Engineer: The target is a RelE/ParE family plasmid stabilization system protein from Coriobacteriales.

Target sequence: MYKVEYLPLALRDVTEIVSYIAGDLQNPRAAEKLAQEFMAVGDGLQSMPYRRRVYQTIRPLAHEYRALRVENYLMFYWIDEDAQVVTVARVIYRGASIASKLAPVS

Starting minibinder sequence: DAAEREPYSRRERRRARRLGRRITRDGSSRGIRSAIRRGRFSRAEKSELIIYAEMLASAGELSFAEYLRLVLALIQ

Predicted structure:
């Protein structure tokens, strides 16, 4: 089984999404449901992280990203097989400019 | 690695750590969960507590599920 880690940016992504739905959309039930779905999908990465194919980009990225869909969002991660670690880097609305969100963050 | 860049400044992290330790007395994840359940927090305090929880989760001291439960408690 793999250890699943979350980058600070991924945690902030999820917080912003959940806060937006609960606050701006005034739908705390949908926010809670989505948060539970993020938890479940994240836990699933412990056992079957290669199940999703490599996410294709025009520009090379620092990591070989794969994506899991949760409702209208994508959880982007990469696998370090030698370390047995899966790193979730970003959680992005699937209608957004994915390439710009995955480009170098500095 | 650019994907691993910290979304908060060093100053923001120091403030968040200071608040989290003050509220929990020991900085533990159990302490922060208990304090959030009992307390009422201003908007600024909620933001700082979320940053502190993110720091704990990134360090492996708080699970992703525990982190999200704290976020849900703070935004409601």

Analyst: All structures and binding outcomes here are computational estimates, and none has been measured.

Engineer: What do the binder replacements D1->T and F64->L do?

Analyst: The design is predicted to bind worse than the start, which remains the working design. F64, in binder helix 4, nestles among target Y6, L11, V14, F38 and M39. Leucine reaches only Y6 and M39, so it probably underfills this hydrophobic patch. Binder L72 also loses target A35, while T1, in the N-terminal loop, just grazes target P104.

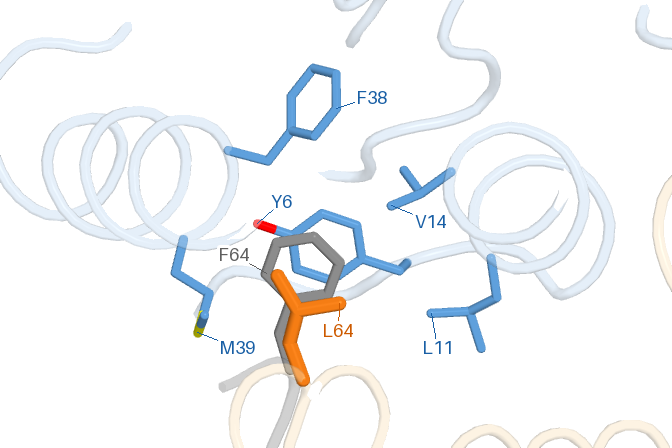
F64->L is shown with the old side chain in gray, the new one in orange, and target Y6, L11, V14, F38 and M39 in blue. The close-ups each come from a single predicted structure, whose polar contacts are dashed; only those that persist from model to model count as bonds in the text.

Engineer: How about D1->Y, Y67->I and L68->F?

Analyst: That design underperforms in silico and is set aside. In helix 4, I67 touches target T15 but lacks the tyrosine's hydrogen bond to it and its contact with target L11. F68 adds target V18, yet binder I75 loses that same residue, and Y1 finds no steady partner. New contacts from binder R5 apparently do not make up for the rearranged packing.

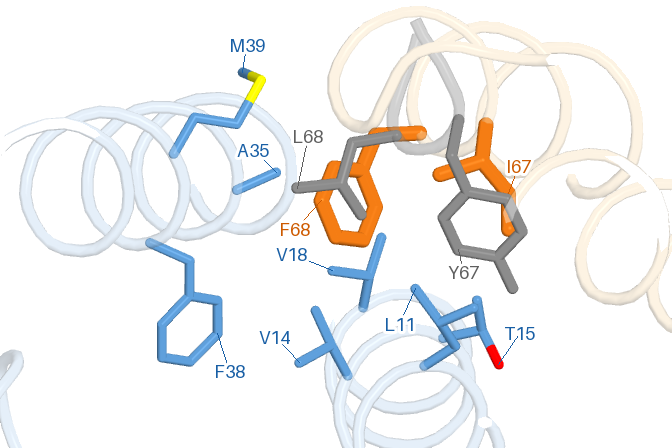
L68->F and Y67->I appear beside target L11, V14, T15, V18, A35 and M39.

Engineer: And Y8->Q, E54->D and I75->E?

Analyst: They are predicted to diminish binding greatly, so none is kept. D54, in helix 3, trades packing against target L11 and R12 for a salt bridge to R12. E75 leaves target V18 for A22 and S19, hydrogen bonding to the serine. The binder shifts, and its loop positions 7 and 8 lose target R12. The new polar links seem a poor exchange for the lost packing.

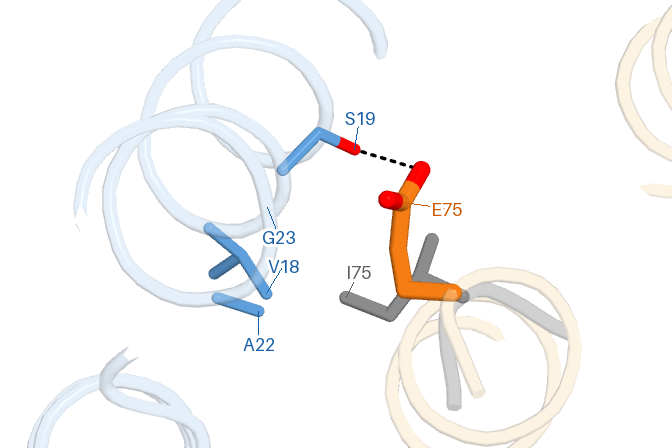
I75->E is drawn with target V18, S19, A22 and G23.

Engineer: What happens with P7->S, L72->W and I75->M?

Analyst: This combination is predicted to bind worse, and the working design stands. S7 keeps the proline's contacts with target P8, L9 and R12. The bulky W72 gives up target A35 but gains V18, A22, P28 and A31, while M75 holds target V18 and adds S19. These broader contacts do not explain the decline.

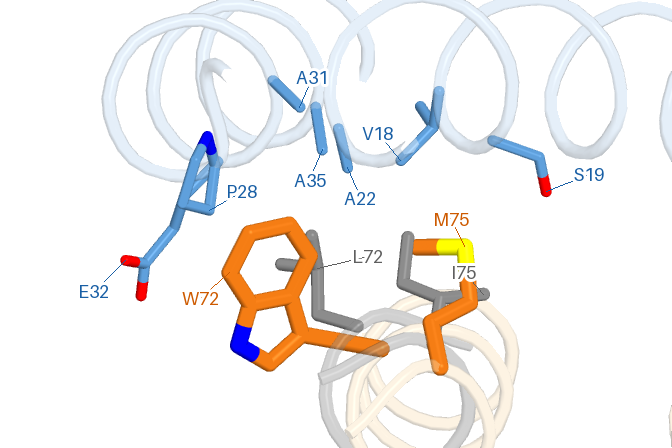
L72->W and I75->M are shown near target V18, S19, A22, P28, A31, E32 and A35.

Engineer: What about F64->M, A65->N and Q76->W?

Analyst: The design underperforms by a wide margin in silico and is dropped. M64 retains target Y6, L11 and V14 but loses F38 and M39. N65 adds a hydrogen bond to target D43, and the previously unengaged position 76 now meets target P28 and E32. Losing the broad aromatic ring may outweigh these gains, though the replacements cannot be separated.

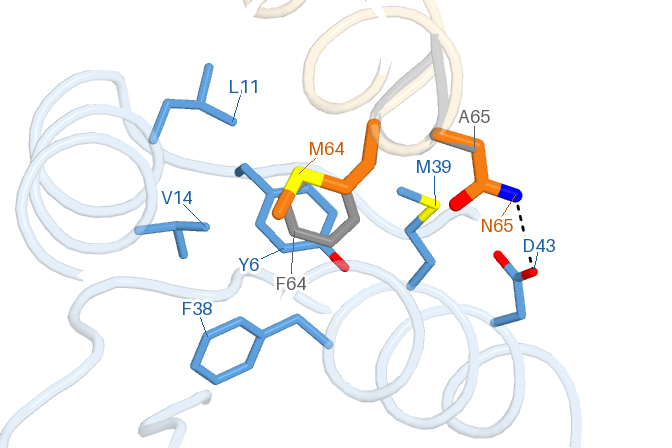
F64->M and A65->N appear with target Y6, L11, V14, F38, M39 and D43.

Engineer: How do E4->A and E54->M fare?

Analyst: Together they are predicted to boost binding, and both enter the working design. E4 has no steady contact, whereas A4 rests against target L9 and V105 and forms a backbone-to-backbone hydrogen bond with L9. M54 keeps target L11 and R12 and adds P8, plausibly because a flexible nonpolar chain suits proline, leucine and the arginine's carbon stem. Binder D1 also gains a backbone hydrogen bond to target S106. Either replacement could account for the gain.

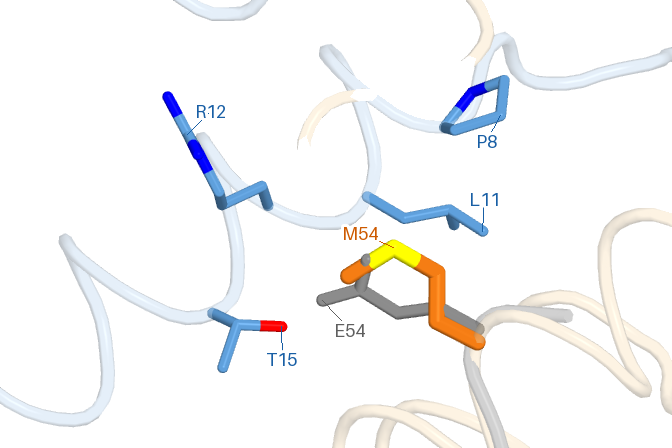
E54->M is drawn beside target P8, L11, R12 and T15.

Engineer: From there, what do A3->S, A4->V and F64->Y give?

Analyst: A design predicted to bind much worse, which is not kept. Binder positions 3 and 4 let go of target L9, and the backbone hydrogen bonds to target L9 and S106 disappear. Y64 holds most of the phenylalanine's neighbours but loses target V14. The loosened loop and a hydroxyl in a hydrophobic patch are both plausible causes.

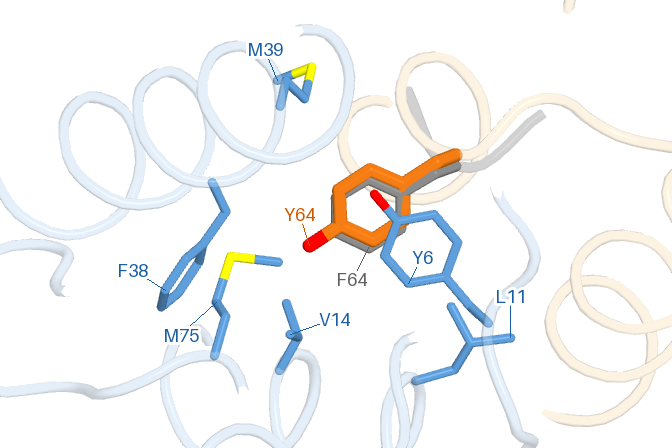
F64->Y is shown among target Y6, L11, V14, F38, M39 and M75.

Engineer: And P7->D, M54->E and L72->Q?

Analyst: These are predicted to diminish binding sharply, so the working design stays. D7 loses the proline's contacts with target P8 and R12, and binder A4 detaches from target L9. E54 forms a salt bridge with target R12 but leaves P8, while Q72 keeps target A35 and loses E32. Polar side chains apparently fail to replace the nonpolar packing here.

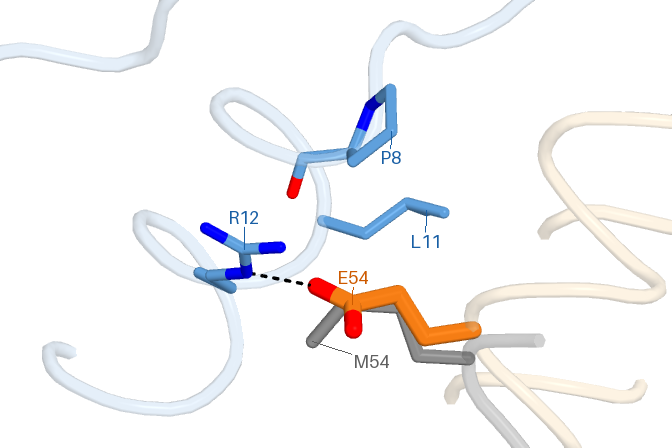
M54->E appears with target P8, L11 and R12.

Engineer: What comes of D1->I with F64->E?

Analyst: The pair underperforms severely in silico and is discarded. In the working design, D1 meets target P104 and S106, and F64 fills the hydrophobic patch. The new binder cannot be placed reliably, so its contacts are unknown. A likely difficulty is the cost of burying a negative charge among nonpolar side chains.

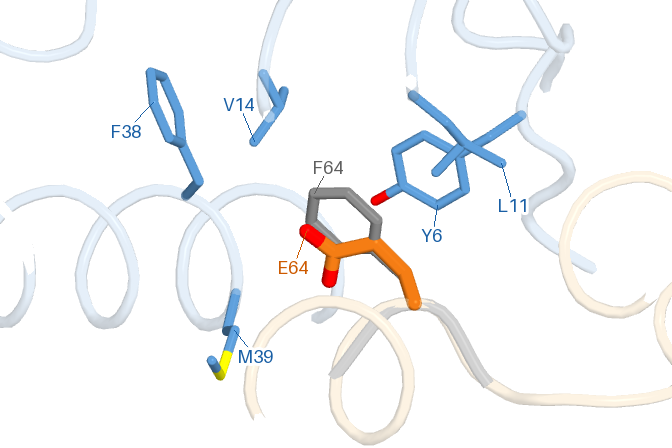
F64->E is drawn with target Y6, L11, V14, F38 and M39.

Engineer: How about M54->E and S58->A?

Analyst: That design is predicted to bind worse, and neither replacement carries forward. In helix 3, position 54 still lies against target P8, L11 and R12, and position 58 still only brushes P8 and L11. The contacts thus offer no explanation. Methionine may suit this surface better than a charged group, but A58 could also contribute.

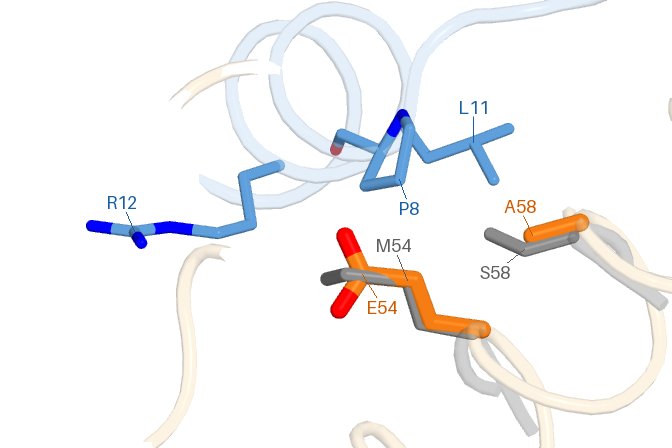
M54->E and S58->A are shown next to target P8, L11 and R12.

Engineer: What if I50->E, M54->E and F64->L come together?

Analyst: They are predicted to diminish binding greatly, leaving the working design as it is. L64 retains only target Y6, again suggesting that leucine underfills the patch. Binder I50, in helix 3, sits against target T15, which glutamate hardly reaches. E54 keeps the methionine's neighbours, but binder P7 loses its backbone hydrogen bond to target R12.

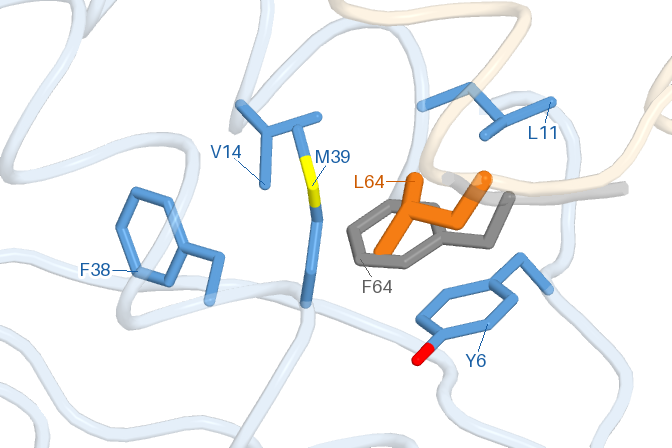
F64->L appears among target Y6, L11, V14, F38 and M39.

Engineer: What do I23->V, A57->V and Y67->F do?

Analyst: This design outperforms the working design in silico and takes its place. V57, in helix 3, presses against target L11, which alanine only skims. F67 keeps target L11 while giving up the hydrogen bond to T15. Position 23, in helix 1, has no steady contact either way.

The loop also rearranges: binder R5 gains target W78 and a hydrogen bond to the S106 backbone, binder E6 meets target P8, and the backbone hydrogen bonds to target L9 and R12 go. Fuller nonpolar cover of L11 is a reasonable explanation, but no single replacement can be credited.

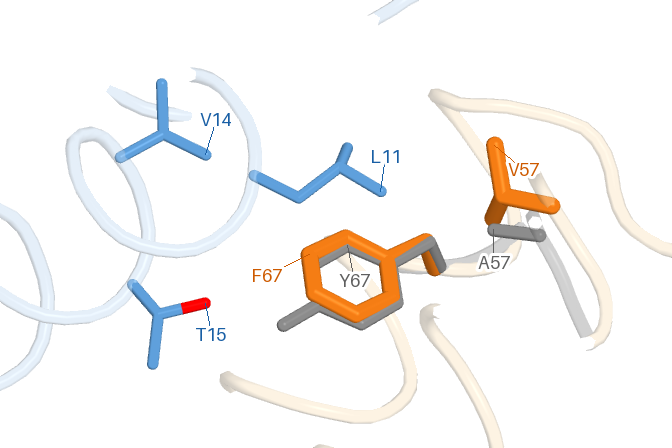
Y67->F and A57->V are drawn beside target L11, V14 and T15.

Engineer: And R5->E, F67->V and I75->V?

Analyst: The result is predicted to bind far worse and is set aside. E5 loses target W78 and the hydrogen bond to S106, keeping only glancing contacts nearby. In helix 4, V67 no longer reaches target L11, and V75 loses target V18. The shorter side chains probably leave gaps, and the charge reversal may add to the cost.

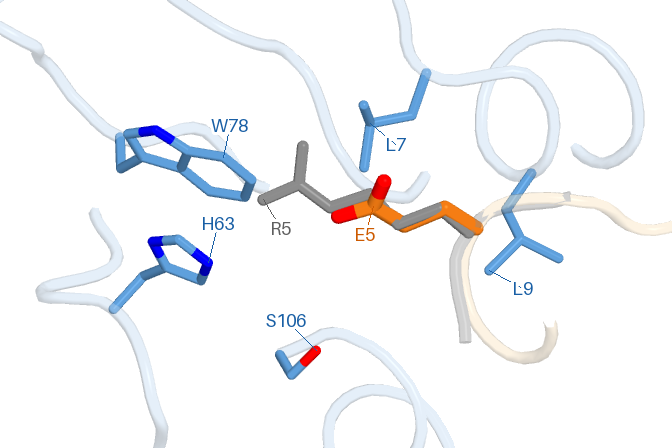
R5->E is shown with target L7, L9, H63, W78 and S106.

Engineer: How does R5->Q with A65->D compare?

Analyst: Predicted binding is about the same, so the working design keeps R5 and A65. Q5 holds target L7 but loses W78 and the S106 hydrogen bond, which suggests those contacts are dispensable. D65 touches target M39 as alanine does, and its closeness to the like-charged target D43 seems tolerated in this pairing.

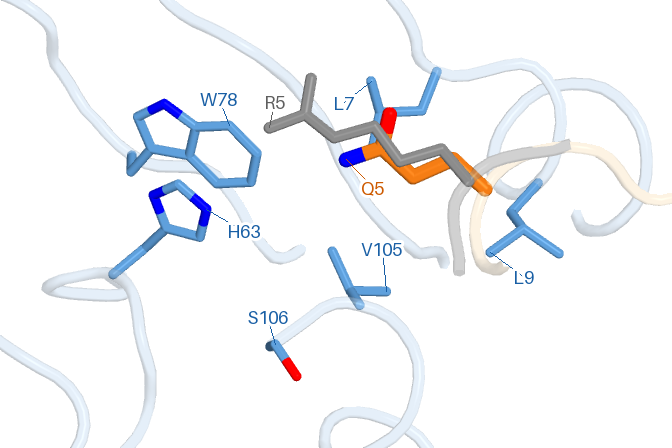
R5->Q appears near target L7, L9, H63, W78, V105 and S106.

Engineer: What about E6->M, M54->I and L68->Y?

Analyst: In silico, that design underperforms heavily, and it is dropped. Position 6 stays on target P8, while I54 exchanges target R12 for P8. Y68 keeps the leucine's contacts, adds target F38 and hydrogen bonds to target Y6, but binder F64 loses target V14 and F38. The tyrosine may be crowding its neighbour out of the patch.

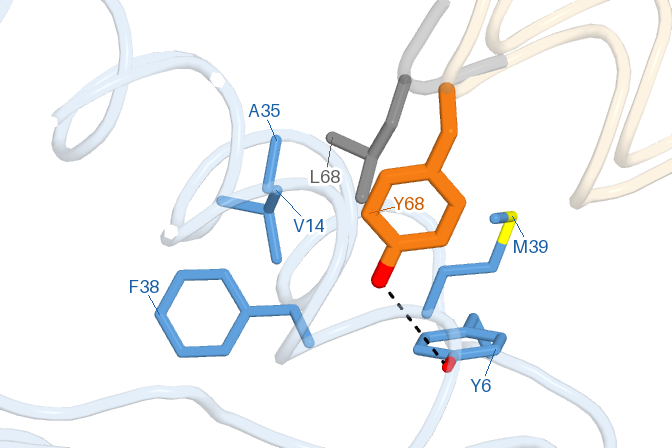
L68->Y is drawn among target Y6, V14, A35, F38 and M39.

Engineer: What happens with P7->W and M54->W?

Analyst: They are predicted to diminish binding substantially, and neither is kept. W7 holds target R12 but leaves P8 and L9 for L11, while W54 trades target R12 for P8. Binder R5 loses target L7, W78 and S106. Such large rings around the same part of the target probably displace the loop.

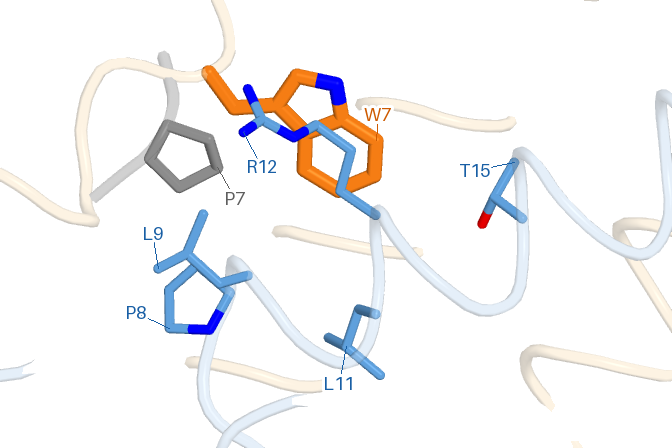
P7->W is shown beside target P8, L9, L11, R12 and T15.

Engineer: And S28->N, S29->I and R38->Y?

Analyst: The design performs about equally in silico, so the working design is unchanged. Binder position 28 lies in a loop, and 29 and 38 lie in helix 2. None has a steady target contact before or after, which fits the outcome. Binder E6 loses target P8 with no evident cost.

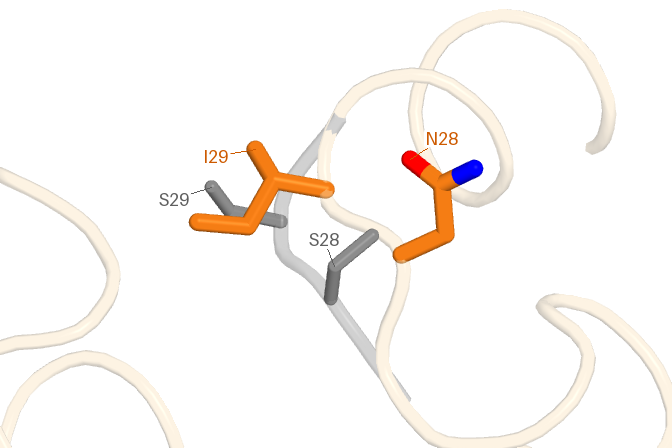
S28->N and S29->I are shown with no target residue close enough to draw.

Engineer: Which design is best overall?

Analyst: The one carrying E4->A, I23->V, E54->M, A57->V and Y67->F. It is predicted to bind far better than the start, and its interface is modelled with confidence.

Final sequence: DAAAREPYSRRERRRARRLGRRVTRDGSSRGIRSAIRRGRFSRAEKSELIIYAMMLVSAGELSFAEFLRLVLALIQ

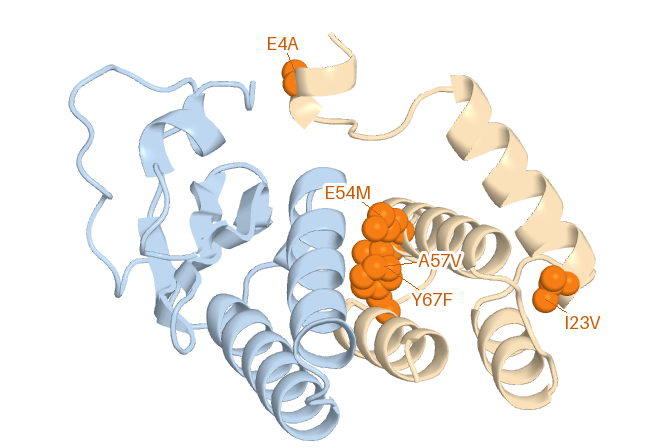
The whole final complex shows the target in pale blue, the binder in pale orange, and side chains that differ from the start as orange spheres.

Engineer: What does this target want from a binder?

Analyst: The predictions favor a closely fitted nonpolar face on binder helices 3 and 4, though each position's role is inferred from combined replacements. They favor phenylalanine at 64, against target Y6, L11, V14, F38 and M39: every design with leucine, methionine, tyrosine or glutamate there underperforms. Around target L11, they favor flexible methionine at 54, compact valine at 57 and an aromatic ring at 67. Aliphatic binder residues I50, L68, V71, L72 and I75 extend that face over target V14, T15, V18 and A35, while proline at 7 lays the loop against target P8, L9 and R12.

Binder positions 28, 29 and 38 look tolerant, as does glutamine at 5 paired with aspartate at 65. The predictions disfavor designs that put acidic residues at 7, 50, 54, 64 or 75, large rings at 7, 54, 68 or 72, or smaller branched side chains at 67. They also argue against giving up nonpolar packing to gain a hydrogen bond or salt bridge.